# Mutating a minibinder against a rhodanese-like protein

Target sequence: MVGETPPSVPFATVIGADEVAKLQSDPRRPVFIDVASGDRRTTVPGATWLPGAGICDRDSPRMQARFEERVAALTENDKSRPVVVFCPNRNCWLSYNGAIRLAQAGYTDVRWFRDGTDGWRSSGRPLVRVEPGWTTVQASR

Starting minibinder: NKRKEEQEKFLRYVRVYAKAMLATGGKMQKNTPKGYWYETSKEKFPDNPELIRLVELLEKAKNTDDADAILKKILALVEKLRKELAQ

The two are predicted to dock like this:
Amino acid sequence: MVGETPPSVPFATVIGADEVAKLQSDPRRPVFIDVASGDRRTTVPGATWLPGAGICDRDSPRMQARFEERVAALTENDKSRPVVVFCPNRNCWLSYNGAIRLAQAGYTDVRWFRDGTDGWRSSGRPLVRVEPGWTTVQASR
Amino acid sequence: NKRKEEQEKFLRYVRVYAKAMLATGGKMQKNTPKGYWYETSKEKFPDNPELIRLVELLEKAKNTDDADAILKKILALVEKLRKELAQ
Repeated sequence: MVGETPPSVPFATVIGADEVAKLQSDPRRPVFIDVASGDRRTTVPGATWLPGAGICDRDSPRMQARFEERVAALTENDKSRPVVVFCPNRNCWLSYNGAIRLAQAGYTDVRWFRDGTDGWRSSGRPLVRVEPGWTTVQASR
Repeated sequence: NKRKEEQEKFLRYVRVYAKAMLATGGKMQKNTPKGYWYETSKEKFPDNPELIRLVELLEKAKNTDDADAILKKILALVEKLRKELAQ
């Protein structure tokens, strides 16, 4: 998918950097998930980086199951817990797909941070180095 | 019960992706192997030939207008089935 993402995504609320920052101290302990691709990443402090989680591929049911397992660990399987999903910017479809996967997994309070880490930086807020929050499984030949 | 749980998961999946495909004018597509919706509909809802038919028609749709019409019918049926499972 190419081009600018839509201004909204079904089953999720679009939020900006100011609300993400407020959520960082929310007593419900929201989960923040960065689904950007790549080998190295700086991200919103406290976020978990799941490279590959937003990619559409032919093995989507298997990837969906792995995503659900990882997110369940992060949320302690509480489907009502807020989950914020994002990638670099509003042209990144990975986080749109990530929001869809969260809705498919049954999360009822999905927040889509559409402007992503670019928007976070532009708001004057720091990004921090993060290691991948899961291991990508390579197909065996 | 395990069977109802798996049926509900599939209906939630279909509902989410049908809404996304409608909202994006087809830019969002099913991200599963060809035939996955059809075969899973047959497996999970063998007694619902209308769901199976609609999913098959969606896979064969040749343009956005036809696909959108089918997606709207799928959504209506999915909502009915979700209510039936909740009873």

The target was a rhodanese-like domain-containing protein from Elioraea tepida, possibly just one domain of it. Its site combined helical residues, including Trp93, Tyr96, Ile100 and Gln104, with loops bearing Pro10, Phe11 and Asp59. The binder laid its first helix across this surface, while the following loop and second helix reached toward target Met1, Cys56 and Pro61. All structures and binding outcomes here were computed, not measured.

## Helix 1 around target Gln104

Changing binder arginine 12 to valine gave poorer predicted binding. Arg12 had hydrogen-bonded to the backbone of target Gln104 and lain against that residue and Gly106. Valine has neither the reach nor a side-chain donor, which may be why the mutant could not be placed reliably.

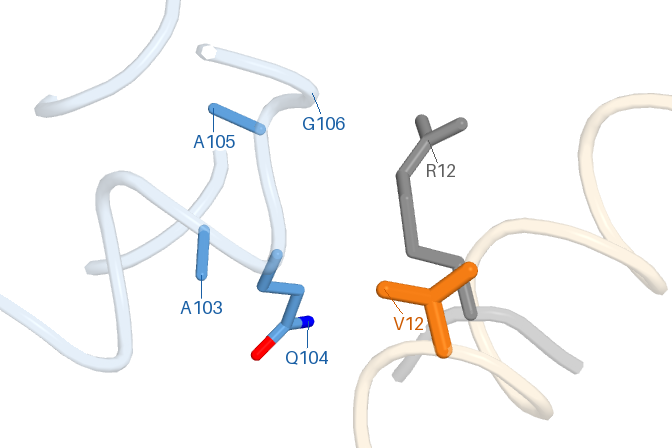
Arginine 12 to valine near target Gln104 and Gly106, with the old side chain gray, the new one orange and target residues blue. These views use one predicted model apiece and draw its polar contacts as dashes; only those that persist from model to model count as bonds in the text.

Predicted affinity after tyrosine 13 to isoleucine turned out lower than for the starting design. The ring had rested on target Gln104, and a smaller, branched side chain probably covered it less well. The binding geometry became uncertain.

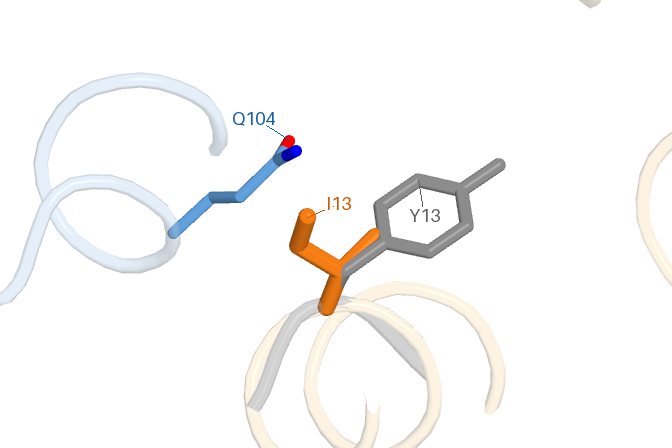
Tyrosine 13 to isoleucine beside target Gln104, overlaid on the earlier pose.

Modelled binding after lysine 9 to glutamate was weaker. Lys9 had formed a salt bridge with target Glu68, so the mutation would replace attraction with repulsion, though no dependable pose emerged to show this.

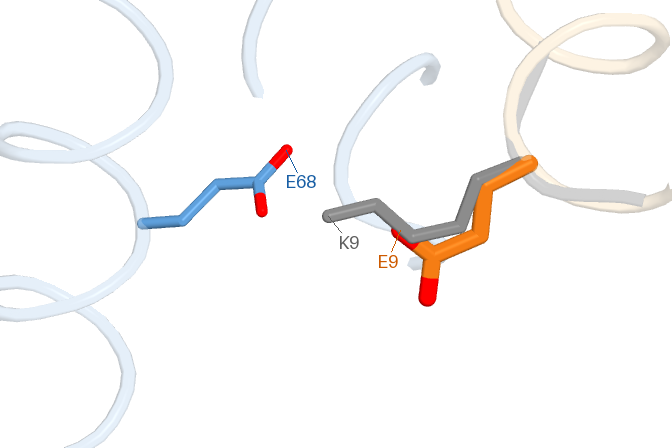
Lysine 9 to glutamate beside target Glu68, overlaid on the earlier pose.

The computed effect of tyrosine 17 to arginine was favorable. Tyrosine had simply packed against target Ile100. Arginine kept that contact and added hydrogen bonds to target Asn97 and Gln104, apparently outweighing the nearby positive charge of target Arg101. Binder Pro33 also settled against target Pro61. This mutant became the best design so far, and Arg17 was carried forward.

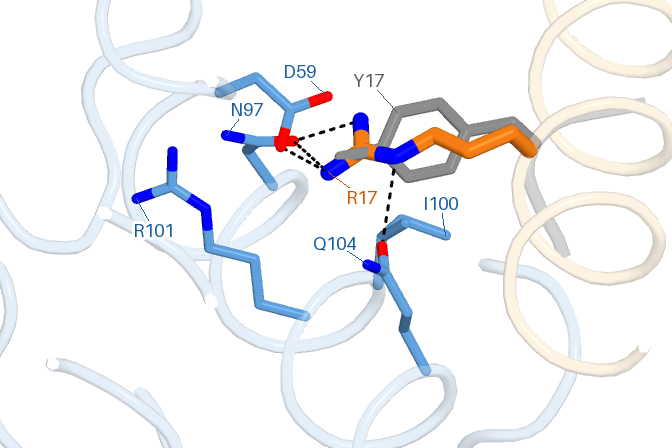
Tyrosine 17 to arginine among target Asp59, Asn97, Ile100, Arg101 and Gln104.

Combining arginine 12 to serine, tyrosine 13 to asparagine, valine 16 to phenylalanine and alanine 20 to phenylalanine was predicted to be highly detrimental. Val16 had fitted among target Phe11, Ile100, Ala103 and Gln104, and Ala20 against Ile100. Two rings might have crowded that patch while the shorter residues gave up contacts with Gln104, but the model offered no trustworthy pose.

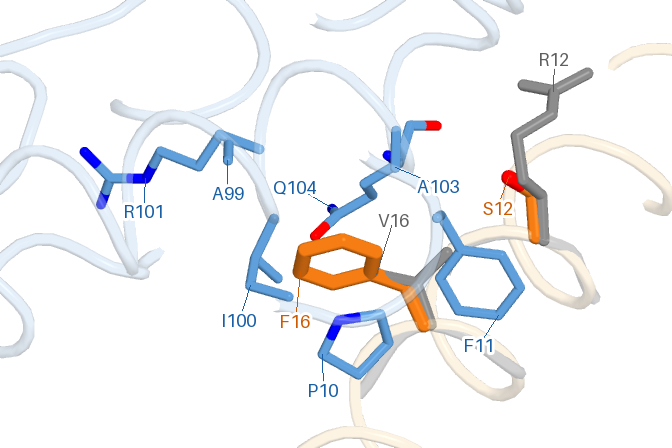
Valine 16 to phenylalanine and arginine 12 to serine near target Phe11, Ile100 and Gln104, overlaid on the earlier pose.

## The binder loop and its flanking helices

Modelling proline 33 to isoleucine suggested poorer binding than the best design so far. Proline had touched target Pro61, whereas isoleucine found no lasting partner. The proline ring may also have held the loop in a useful shape.

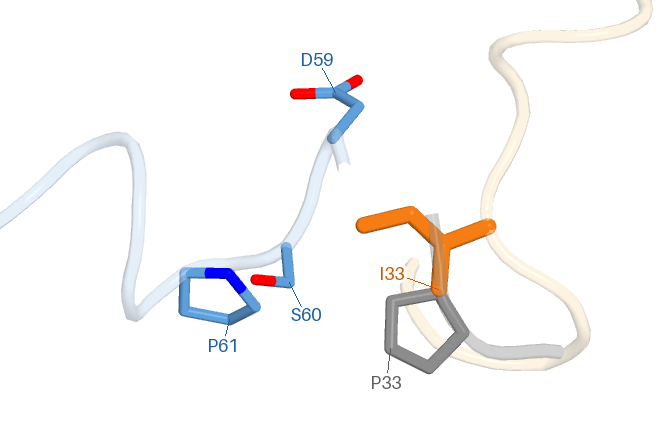
Proline 33 to isoleucine near target Asp59, Ser60 and Pro61.

With lysine 19 to histidine, lysine 30 to phenylalanine, threonine 32 to glutamate and tyrosine 36 to isoleucine, predicted affinity came out much higher. His19 kept the contacts with target Pro10 and Phe11, and Ile36 kept the one with Pro61. Position 30 had no persistent target contact before or after, and Glu32 brought a like charge near target Asp59, which threonine had only grazed.

Binder Arg17 lost its contacts with target Asn97 and Ile100, and in this model formed a salt bridge with Asp59. The contacts did not readily explain so large a gain, and no single mutation could be credited. All four were carried forward in the new best design so far.

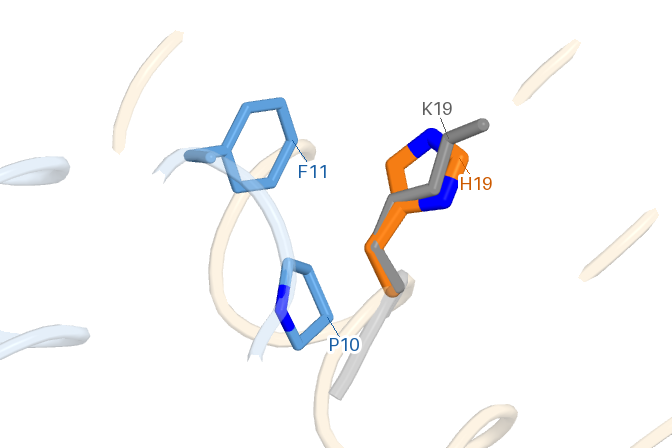
Lysine 19 to histidine beside target Pro10 and Phe11.

## Helix 1 between target Phe11 and Gln104

Computed binding after tyrosine 13 to lysine, arginine 15 to glutamate, arginine 17 to tyrosine and lysine 27 to glutamine was much weaker. Arg17 had paired with target Asp59 and hydrogen-bonded to Gln104, Tyr13 had covered Gln104, and Arg15 had leaned on Phe11. Lys27 had only brushed target Met1. Tyrosine could not replace the salt bridge, but with the pose unresolved, the cause remained open.

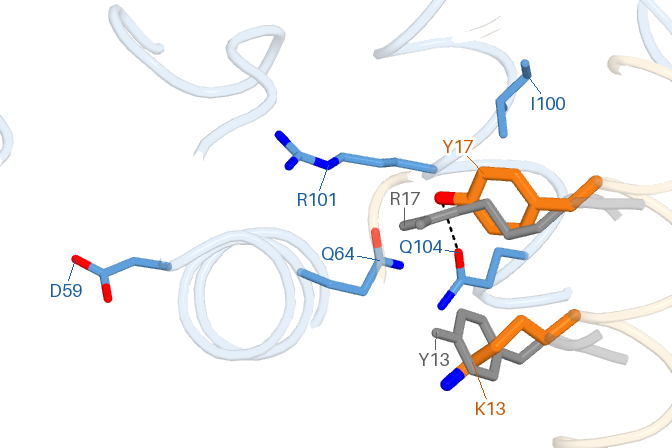
Arginine 17 to tyrosine and tyrosine 13 to lysine near target Asp59, Ile100 and Gln104.

The predicted effect of lysine 9 to glutamate, arginine 15 to glutamate, valine 16 to isoleucine and valine 55 to phenylalanine was strongly unfavorable, leaving no reliable pose. The charge reversal facing target Glu68 had already hurt alone and probably contributed again. Positions 15 and 16 had both touched target Phe11, while Val55, in the third helix, had made no regular target contact.

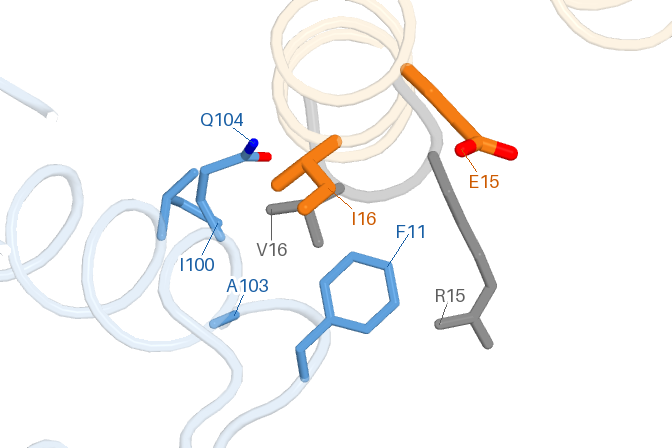
Valine 16 to isoleucine and arginine 15 to glutamate near target Phe11, Ile100, Ala103 and Gln104.

Together, arginine 12 to phenylalanine, tyrosine 13 to phenylalanine, arginine 15 to lysine and proline 33 to valine were very detrimental to modelled binding, and the binder's placement became uncertain. The changes at 13 and 15 were conservative. However, Phe12 could not donate a hydrogen bond to the target's Gln104 backbone, and Val33 replaced a ring that had met target Ser60 and Pro61. Either might have mattered.

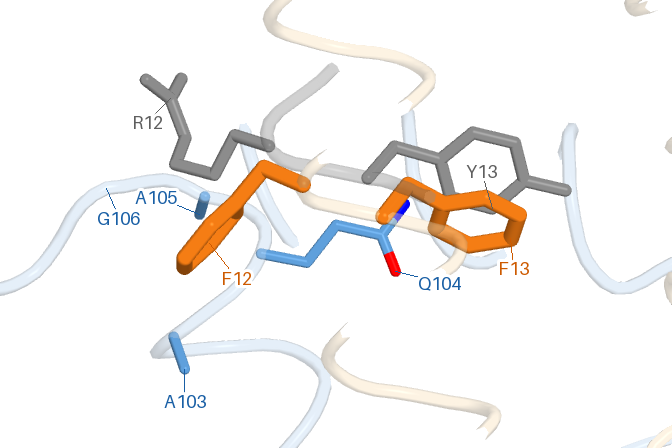
Arginine 12 to phenylalanine and tyrosine 13 to phenylalanine near target Gln104 and Gly106.

## Loop contacts and the helical face

Modelling arginine 15 to phenylalanine, asparagine 31 to leucine, glutamate 32 to lysine and proline 33 to isoleucine pointed to far poorer binding. Phe15 still met target Phe11, and binder Arg17 regained Ile100. But Leu31 lost the contact with target Asp57, and Ile33 lost Ser60 and Pro61. Lys32 removed the like-charge pairing with Asp59 yet only skimmed Asp57. The loop's weakened hold was a plausible cause.

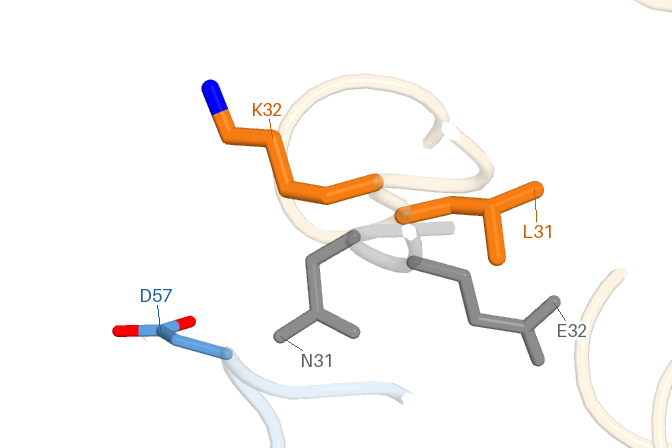
Asparagine 31 to leucine and glutamate 32 to lysine near target Asp57, with the old binder overlaid on the new pose.

After tyrosine 13 to lysine, valine 16 to isoleucine, asparagine 31 to proline and lysine 34 to glutamate, expected affinity was much lower. The first three altered residues that had touched target Gln104, the Phe11 and Ile100 patch, and Asp57, respectively, whereas Lys34 had had no stable partner. Proline might have distorted the loop, but no credible pose was available to check.

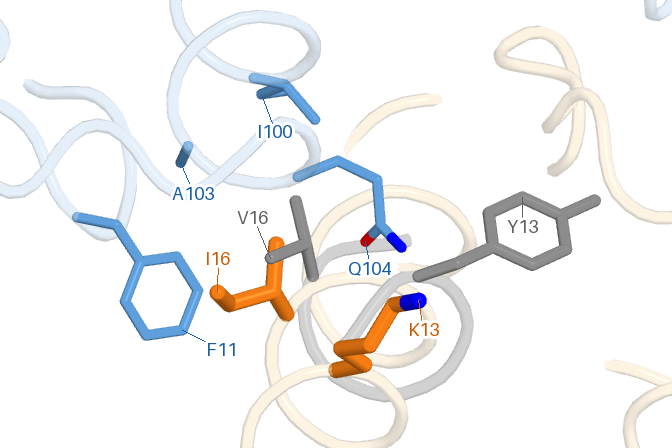
Valine 16 to isoleucine and tyrosine 13 to lysine near target Phe11, Ile100 and Gln104.

Predicted binding after tyrosine 13 to asparagine, arginine 17 to glutamine, methionine 28 to leucine and isoleucine 36 to valine was far weaker. Gln17 kept the hydrogen bond to target Gln104 but lost the Asp59 salt bridge, and Asn13 scarcely reached Gln104. Met28 had nestled among target Met1, Trp93, Tyr96 and Asn97, where leucine made only glancing contacts. Val36 lost Pro61.

Binder Lys27 gained packing on target Met1, and Glu32 was no longer close to Asp59, but these evidently did not offset a broadly thinner interface.

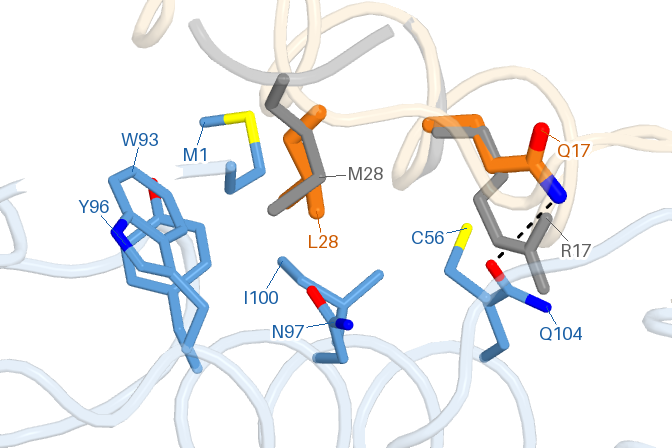
Arginine 17 to glutamine and methionine 28 to leucine near target Met1, Trp93, Tyr96, Asn97 and Gln104.

The computed effect of arginine 12 to leucine, valine 16 to methionine, histidine 19 to valine and methionine 28 to isoleucine was sharply unfavorable, with no convincing pose. Leucine removed the donor for the target's Gln104 backbone. The other mutations reshaped side chains that had fitted against target Ile100, Pro10 and Tyr96, respectively, so hydrophobic character alone seemed insufficient.

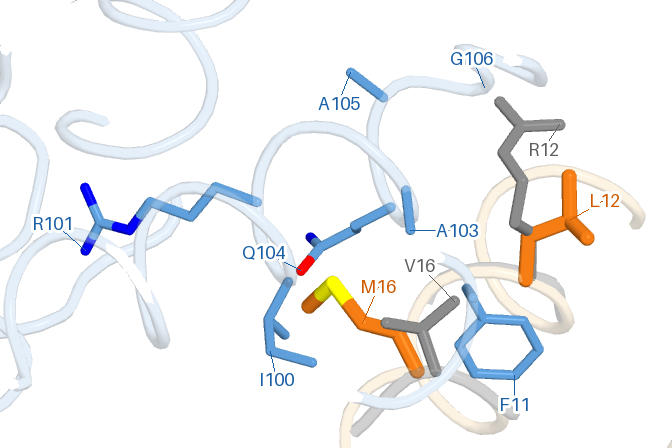
Valine 16 to methionine and arginine 12 to leucine near target Phe11, Ile100 and Gln104, overlaid on the earlier pose.

## Helix 1 facing target Trp93 and Asp59

Threonine 24 to histidine was, by prediction, severely detrimental. Threonine had tucked against target Trp93 and Tyr96. The larger imidazole may not have fitted beside those rings, although the uncertain pose left that an inference.

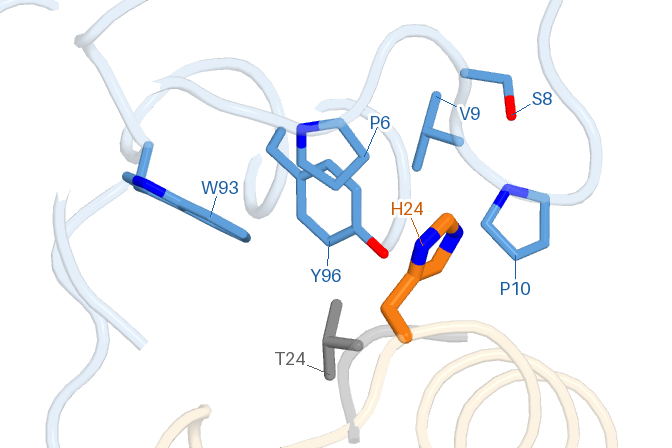
Threonine 24 to histidine near target Pro10, Trp93 and Tyr96.

Modelling arginine 17 to tyrosine alone indicated much poorer binding than the best design so far, without a well-defined pose. It removed the side chain that had bridged to target Asp59 and hydrogen-bonded to Gln104. Tyrosine had been compatible with the starting pose, so the remodelled interface appeared to depend on arginine.

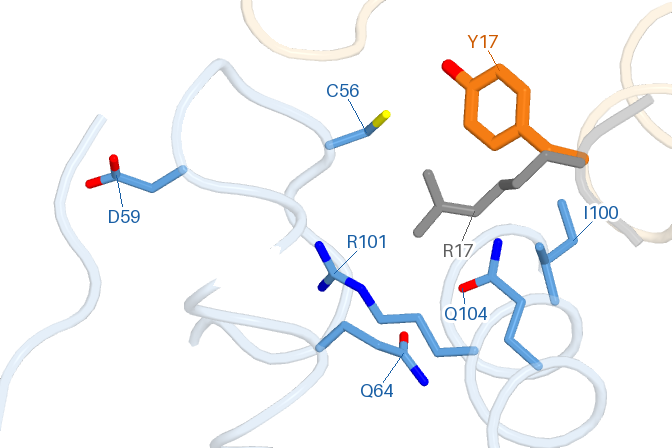
Arginine 17 to tyrosine near target Asp59, Ile100, Arg101 and Gln104.

## The interface as a whole

The best design overall carried tyrosine 17 to arginine, lysine 19 to histidine, lysine 30 to phenylalanine, threonine 32 to glutamate and tyrosine 36 to isoleucine. It had a confidently modelled interface and was predicted to bind far better than the start.

Final sequence: NKRKEEQEKFLRYVRVRAHAMLATGGKMQFNEPKGIWYETSKEKFPDNPELIRLVELLEKAKNTDDADAILKKILALVEKLRKELAQ

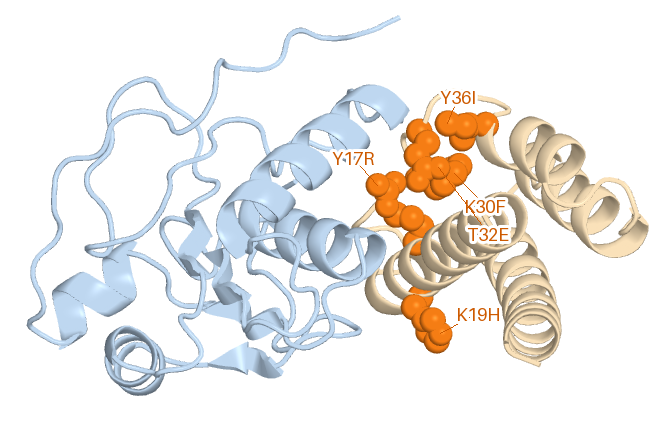
The final complex, with the target pale blue, the binder pale orange and side chains that differ from the start as orange spheres.

The predictions favored long, positive binder side chains at three positions: Lys9 for target Glu68, Arg12 for the Gln104 backbone, and Arg17 for Asp59 and Gln104. They also favored Tyr13 over target Gln104, compact Thr24 against Trp93 and Tyr96, and Pro33 against Pro61. Single mutations supported each of these.

Less directly, because they changed only in groups, the models favored small binder residues at 16 and 20 against target Ile100, flexible Met28 beside Tyr96, His19 on Pro10 and Phe11, and Ile36 on Pro61. They argued against an acid at 9, a nonpolar residue at 12, tyrosine at 17, a bulky ring at 24, and replacing the proline at 33 with a branched side chain.